# Editing a nanobody against ribosomal protein uL23

The target is the bacterial large ribosomal subunit protein uL23.

Target sequence: MDPYTIVKYPLITEKSTLLGADNQYVFEVDTKANKVEIAKAVSTIFKVDVDKVRTLNVKPEQRPFGSRARKRKARKKAIVTLKAGHKIDLAI

Starting nanobody, numbered sequentially and not by an antibody scheme: QVQLQESGGGLVQPGGSLRLSCAASGTTSGFYLMGWYRQAPGKERELVASIWPSGYTRYAESVEGRFTISRDNVKNTLYLQMNSLKPEDTAMYYCRDNIDKSWGQGTQVTVSS

Predicted structure:
Amino acid sequence: MDPYTIVKYPLITEKSTLLGADNQYVFEVDTKANKVEIAKAVSTIFKVDVDKVRTLNVKPEQRPFGSRARKRKARKKAIVTLKAGHKIDLAI
Amino acid sequence: QVQLQESGGGLVQPGGSLRLSCAASGTTSGFYLMGWYRQAPGKERELVASIWPSGYTRYAESVEGRFTISRDNVKNTLYLQMNSLKPEDTAMYYCRDNIDKSWGQGTQVTVSS
Repeated sequence: MDPYTIVKYPLITEKSTLLGADNQYVFEVDTKANKVEIAKAVSTIFKVDVDKVRTLNVKPEQRPFGSRARKRKARKKAIVTLKAGHKIDLAI
Repeated sequence: QVQLQESGGGLVQPGGSLRLSCAASGTTSGFYLMGWYRQAPGKERELVASIWPSGYTRYAESVEGRFTISRDNVKNTLYLQMNSLKPEDTAMYYCRDNIDKSWGQGTQVTVSS
């Protein structure tokens, strides 16, 4: 898969900010991307060495009875741990 | 190697508007994470706004609600719509490809009564 389509954007919260102190970054990623593809994409895009990737599939939001917008797209998050001494500039 | 050319700067009164453009050409890394930065005299260069291909944006607190970053992925062009301009927005504005770490030459914005 194209690295630039795998990594969609960073997820910026109080929790993800604390993870940055431990060389961990959270991204929304393509739902079809596996851990190996995500690690390669992050390495290629940001010119860093990736130590570990963990993924979480975010279930679609359920809608009240009678709603025609019952299916939202599934989302995927990746928690990316970089090797020591590596940082990503997220332009935030 | 990417080439970036800013345009659209100028002199404007407080409360006015300007639209900056940045044309990207040459070999690019995909026109991926793009940003506008500014540097006022005697100050460090600071991030104003950034945008990802998905349309995800971030803004400096000082410009949020007044400035809008956008992109045209077909033309590889980055925009900054600047509304409700204030004298403190006076700076040289730079386009940056944040992945390639390339800078444009800058365009001057001056807000003065």

All structures and binding effects described here are computational predictions, and none rests on an experimental measurement.

## Design 1: Y32D+Y56I

The edits Y32D+Y56I, in CDR1 and CDR2 respectively, put the design far behind the starting nanobody in the prediction. Originally, binder Tyr32 packs against target Tyr4 and Ile45 and hydrogen-bonds to the backbone of Val7, while binder Tyr56 lies on target Tyr9 and Pro10. With both rings replaced, the nanobody cannot be placed reliably on the target. A carboxylate probably suits the nonpolar surface poorly, but the effects of the two edits cannot be separated. The starting nanobody remains the incumbent, the best design so far and the basis for the next.

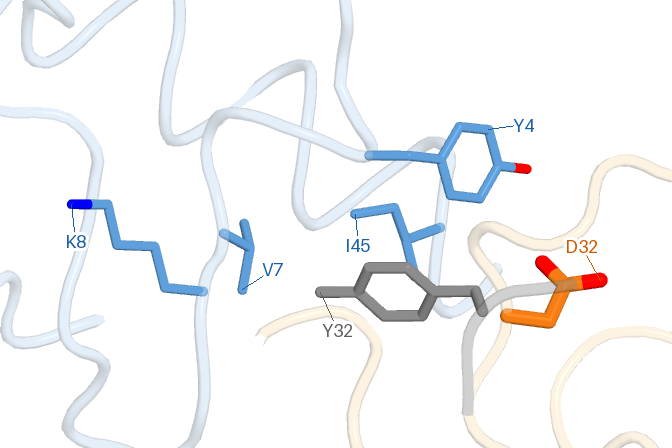
Y32D, with the variant laid onto the earlier pose, showing the old side chain in gray, the new one in orange and target Tyr4, Val7, Lys8 and Ile45 in blue. In every panel, a dashed line is a polar contact in that particular model; the text goes by what most predictions agree on, which may be fewer bonds.

## Design 2: Y32F

With Y32F in CDR1, predicted affinity increases. Removing the hydroxyl gives up the hydrogen bond to the backbone of target Val7, but the ring keeps its contacts with Tyr4 and Ile45 and now packs against Val7 as well. This patch appears to reward a nonpolar ring, perhaps because the hydrogen bond does not repay the cost of taking a hydroxyl out of water. The design becomes the incumbent.

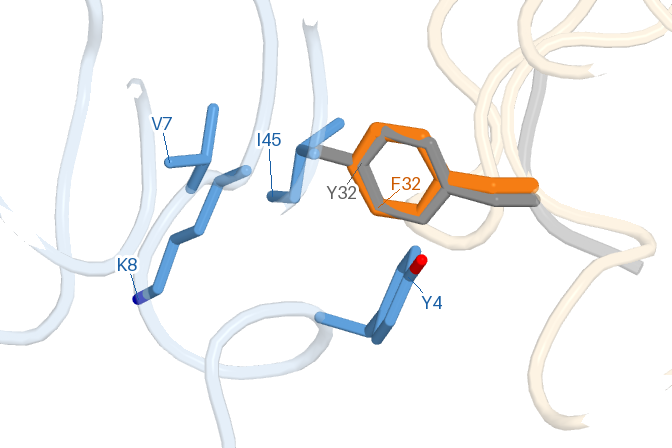
Y32F beside target Tyr4, Val7, Lys8 and Ile45.

## Design 3: S50T

The CDR2 edit S50T is predicted to be harmful. Binder Ser50 rests against target Ala91 and hydrogen-bonds to its backbone, whereas threonine keeps only the packing. Elsewhere, the binder's framework residue Leu47 loses contact with Ala91, and its CDR3 residue Arg96 loses a salt bridge to target Asp89. Threonine still has a hydroxyl, so the likely difficulty is its extra methyl group, which may disturb the close fit of the target's C-terminal loop. Ser50 stays.

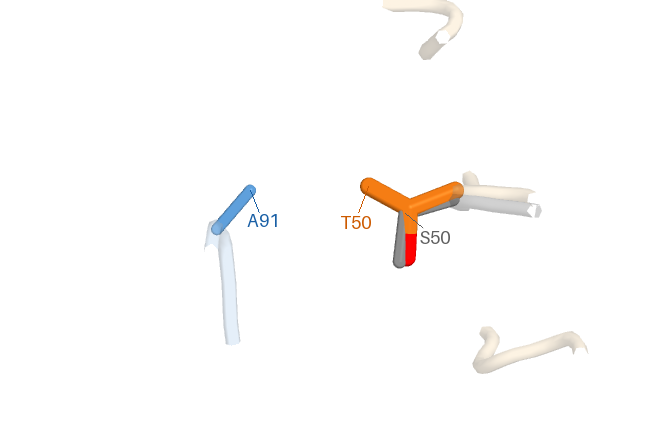
S50T next to target Ala91.

## Design 4: G30K

The design carrying G30K in CDR1 is predicted to bind more tightly than the incumbent. Binder Gly30 has no persistent contact with the target, while lysine reaches the helical target residue Tyr4 and packs against it. No salt bridge appears, so the benefit plausibly comes from lysine's long hydrocarbon stem, which can lie along an aromatic ring. Lys30 joins Phe32 in the incumbent.

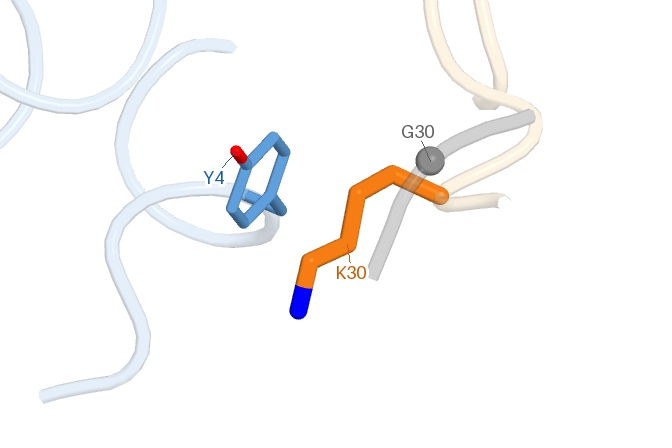
G30K with target Tyr4.

## Design 5: S54P

Predicted affinity decreases sharply with S54P in CDR2. Binder Ser54 hydrogen-bonds to the backbone of Lys8, in a target strand. Proline trades that bond for packing against target Tyr9, and binder Tyr56 loses its contact with target Pro10. Proline has neither a hydroxyl nor a backbone NH to donate, and its ring restricts the backbone, so it may both remove a polar anchor and distort the loop. The edit is dropped.

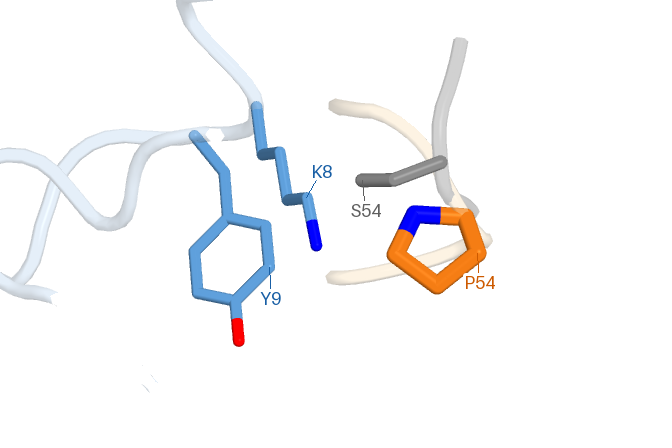
S54P alongside target Lys8 and Tyr9.

## Design 6: N98G

N98G, in CDR3, is predicted to be strongly deleterious. In the incumbent, binder Asn98 only grazes target Asp89 and Ala91, although in the starting complex it hydrogen-bonds to the backbone of Asp89. The glycine variant yields no dependable model of the complex. Such light contacts do not explain so large a loss; one possibility is that glycine makes CDR3 too flexible to hold its shape. Asn98 is retained.

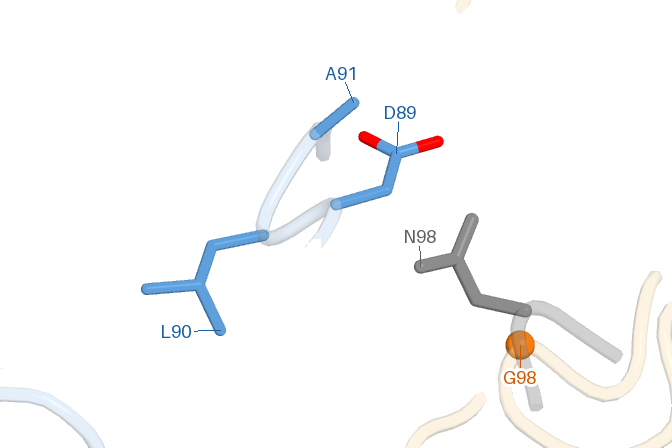
N98G near target Asp89, Leu90 and Ala91.

## Design 7: F32P

With F32P in CDR1, the design comes out behind in the prediction. Binder Phe32 sits against target Tyr4 and Ile45, whereas proline makes no lasting contact. Other binder residues gain some packing, Phe31 and Pro53 on target Tyr4 and Trp52 on target Phe27, but this apparently cannot make up for the missing ring or for any strain that proline puts on the loop. The incumbent keeps Phe32.

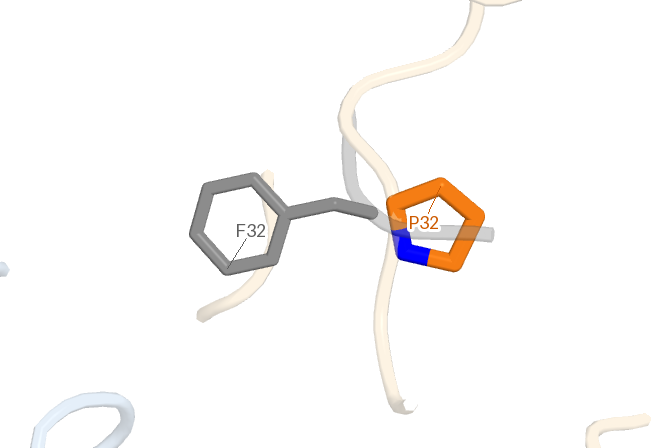
F32P, with the old binder laid onto the new pose and no target residue near enough to be drawn.

## Design 8: Y56L

The nanobody with Y56L in CDR2 is predicted to bind much more weakly. Binder Tyr56 spans target Tyr9 and Pro10, while leucine reaches only Tyr9. The hydrogen bond from binder Ser54 to the backbone of target Lys8 also disappears. Aromatic faces pack well against proline rings, and the result suggests that this strand calls for a broad, flat partner, with hydrophobicity alone being insufficient. Tyr56 stays.

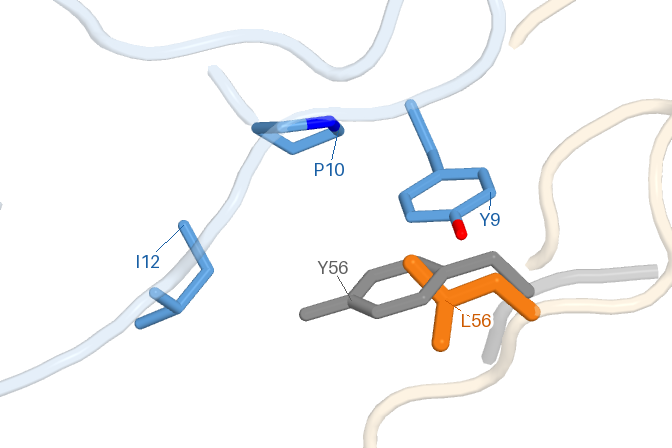
Y56L with target Tyr9, Pro10 and Ile12.

## Design 9: W52F

W52F, in CDR2, is predicted to be very harmful. Binder Trp52 touches target Tyr9 and Pro10 in the strand, Phe46 in a helix and Leu90 in the C-terminal loop. Phenylalanine keeps only the strand contacts. In addition, binder Ser54 loses its hydrogen bond to target Lys8, and binder Tyr56 comes away from target Pro10. The smaller ring seems unable to bridge these parts of the target or to support its CDR2 neighbours as the indole does. The incumbent is unchanged.

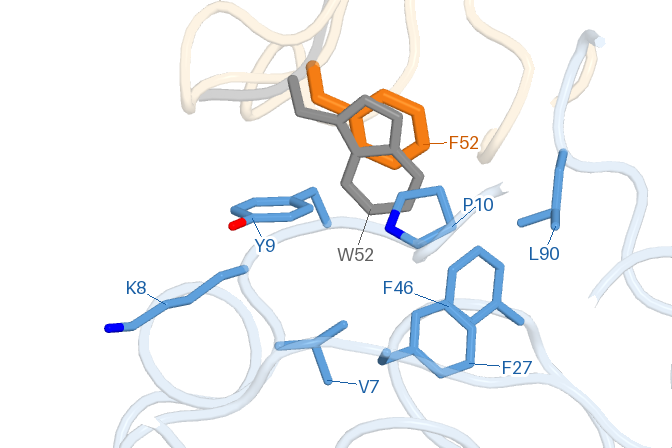
W52F among target residues including Tyr9, Pro10, Phe27, Phe46 and Leu90.

## Design 10: S50G

The CDR2 edit S50G leaves the design far behind in the prediction. Glycine removes the side chain with which binder Ser50 engages target Ala91, and no convincing binding arrangement emerges. The loss of both packing and hydrogen bonding may explain why glycine fares worse than threonine, which keeps the packing, though added backbone freedom could also contribute. The edit is not carried forward.

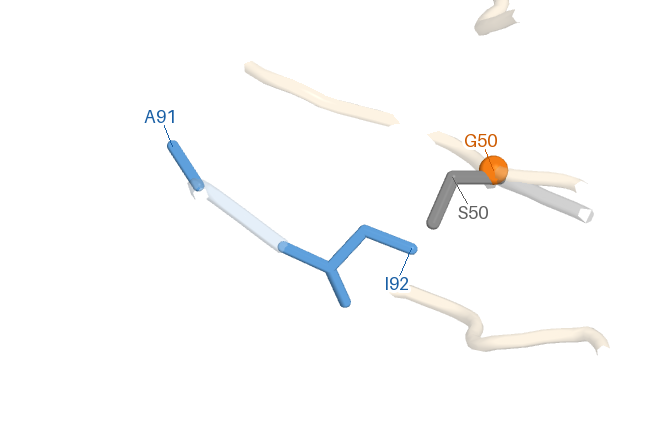
S50G beside target Ala91 and Ile92.

## Design 11: L33V

With L33V in CDR1, predicted affinity decreases greatly. Binder Leu33 lies against target Leu90 and Ala91; valine instead meets Phe46 and Leu90, and the nanobody shifts on the target. Binder Phe32, Tyr37 and Trp52 gain contacts with target Phe46, Leu90 and Phe27, respectively. However, binder Leu47 and Ser50 both let go of target Ala91, and the Ser50 hydrogen bond breaks. Leucine's length and shape probably keep the target's C-terminal loop in register, and new contacts in a displaced pose do not compensate. Leu33 is retained.

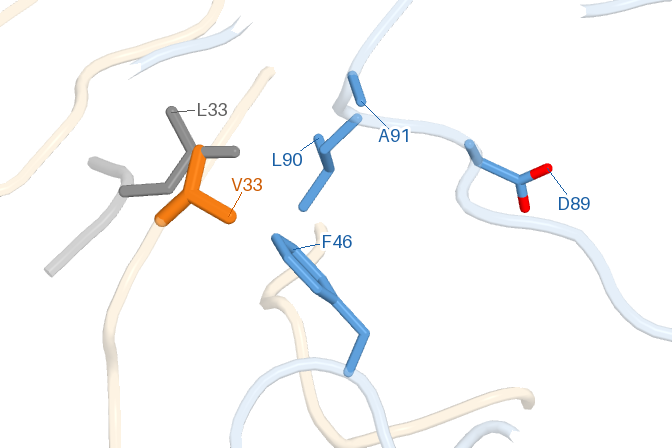
L33V with target Phe46, Asp89, Leu90 and Ala91.

## Design 12: L33N

At the same CDR1 position, L33N is predicted to be highly deleterious. In place of leucine's packing against target Leu90 and Ala91, asparagine merely brushes Ile92. Binder Ser50, Trp52 and Tyr56 also lose their packing against target Ala91, Leu90 and Pro10, respectively. Asparagine resembles leucine in outline but is polar, while valine is nonpolar but shorter, so together they suggest that this site needs both reach and hydrophobicity. The incumbent stands.

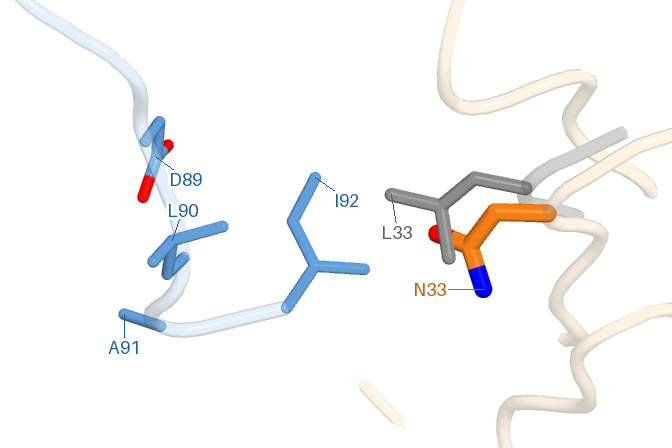
L33N near target Asp89, Leu90, Ala91 and Ile92.

## Design 13: W52Y

The design with W52Y in CDR2 is predicted to bind far more weakly. Where binder Trp52 fits against target Tyr9, Pro10, Phe46 and Leu90, the tyrosine variant is placed too uncertainly for its contacts to be read. Since phenylalanine also fares badly, the simplest inference is that the site needs the full breadth of an indole. A hydroxyl in these nonpolar surroundings may add a further cost. Trp52 stays.

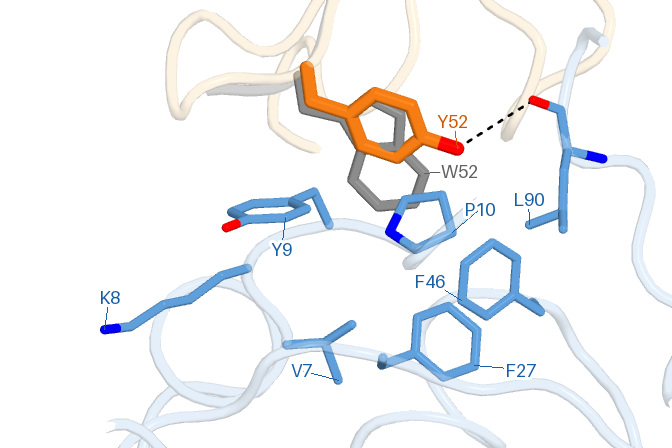
W52Y amid target residues including Tyr9, Pro10, Phe27, Phe46 and Leu90.

## Design 14: T28I+P53G

The pair T28I+P53G, in CDR1 and CDR2 respectively, is predicted to be roughly neutral. Neither binder position holds a stable contact with the target before or after the change. Binder Trp52 gains packing against target Phe27, and binder Ser54 against target Lys8, without a clear benefit. Both edited positions seem tolerant, although opposing effects could be cancelling. Neither edit is kept.

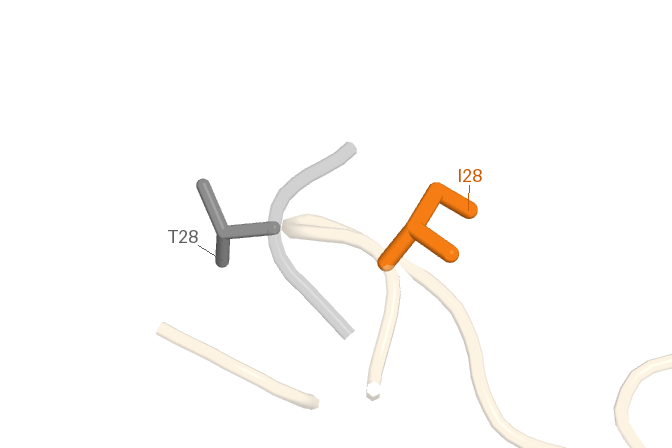
T28I, with no target residue close enough to be drawn.

## Design 15: S50L

S50L in CDR2 is predicted to be severely harmful. Leucine cannot reproduce the hydrogen bond between binder Ser50 and the backbone of target Ala91, and the nanobody finds no well-defined position on the target. The larger side chain probably crowds the target's loop. Taken with threonine and glycine, this points to a tight site that favors a small side chain bearing a hydroxyl. The edit is discarded.

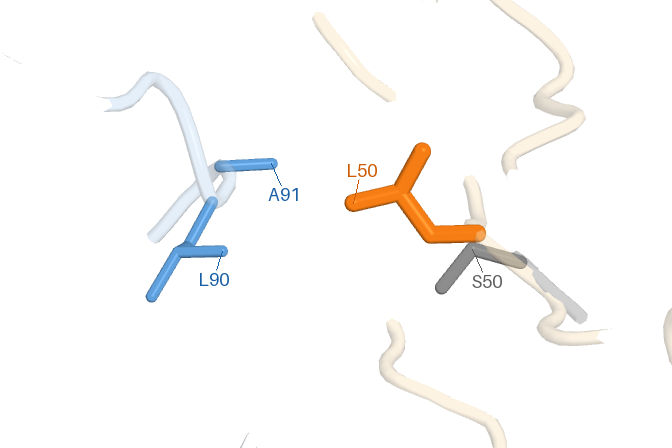
S50L next to target Leu90 and Ala91.

## Design 16: P53L+D100E

With P53L+D100E, in CDR2 and CDR3 respectively, the design comes out ahead in the prediction. Neither binder Pro53 nor Asp100 has a sustained target contact. After the edits, Leu53 lightly touches target Tyr4, and Glu100 forms a salt bridge with the target loop residue Lys47, plausibly because the extra methylene brings its charge within reach.

Binder Trp52 and Ser54 also gain packing against target Phe27 and Lys8, respectively, but the same gains accompany a neutral result in design 14. The salt bridge is therefore an attractive explanation, yet neither edit is tested alone, and the credit belongs to the pair. Both enter the incumbent.

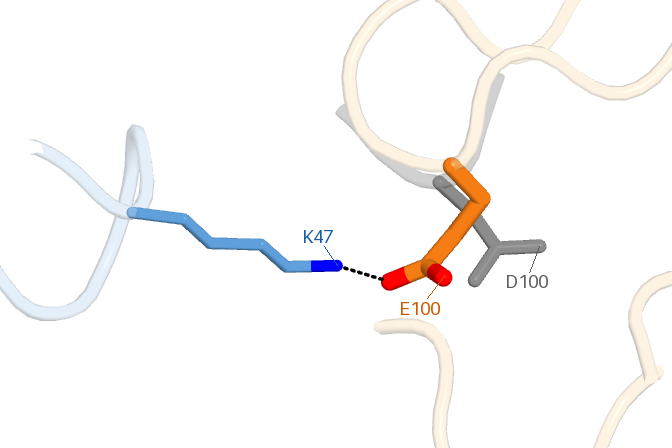
D100E with target Lys47.

## The resulting nanobody

The best design overall is design 16, which carries G30K+Y32F+P53L+D100E. It is predicted to bind much more tightly than the starting nanobody, and its interface is modelled with confidence.

Final sequence: QVQLQESGGGLVQPGGSLRLSCAASGTTSKFFLMGWYRQAPGKERELVASIWLSGYTRYAESVEGRFTISRDNVKNTLYLQMNSLKPEDTAMYYCRDNIEKSWGQGTQVTVSS

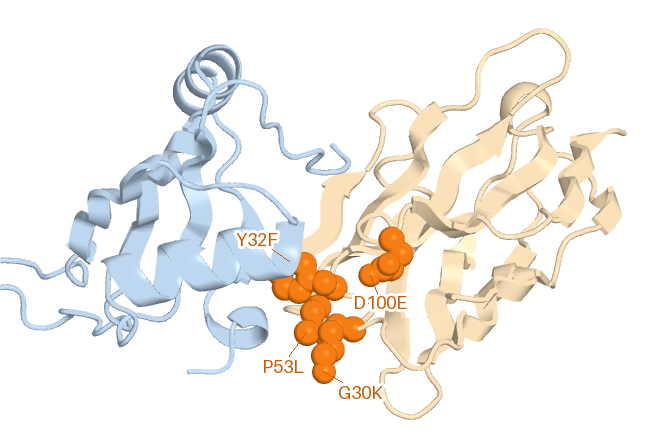
The whole final complex, with the target in pale blue, the binder in pale orange and the side chains that differ from the start as orange spheres.

## What uL23 wants from a binder

The predictions favor a closely fitted nonpolar core. At binder position 52, tryptophan bridges target Tyr9, Pro10, Phe27, Phe46 and Leu90. At position 56, tyrosine covers target Tyr9 and Pro10, and at position 33, leucine holds target Leu90 and Ala91. At position 32, phenylalanine is preferred to tyrosine against target Tyr4, Val7, Ile45 and Phe46.

Around this core, they favor small polar side chains that meet the target's backbone: binder Ser50 at target Ala91, Ser54 at Lys8 and Asn98 at Asp89. Long side chains can extend the interface, as binder Lys30 does at target Tyr4 and as binder Glu100, favored together with Leu53, does at target Lys47. Binder Leu47, Arg58, Arg96 and Ile99 also contact the target, but their preferences are untested.

The predictions argue against smaller rings at binder position 52, leucine at 56, shorter or polar side chains at 33, proline at 32 or 54, glycine at 98, and either adding or removing bulk at 50. Even conservative edits in the core tend to cost neighbouring contacts, so the favored approach is to preserve its shapes and seek new contacts at its edges.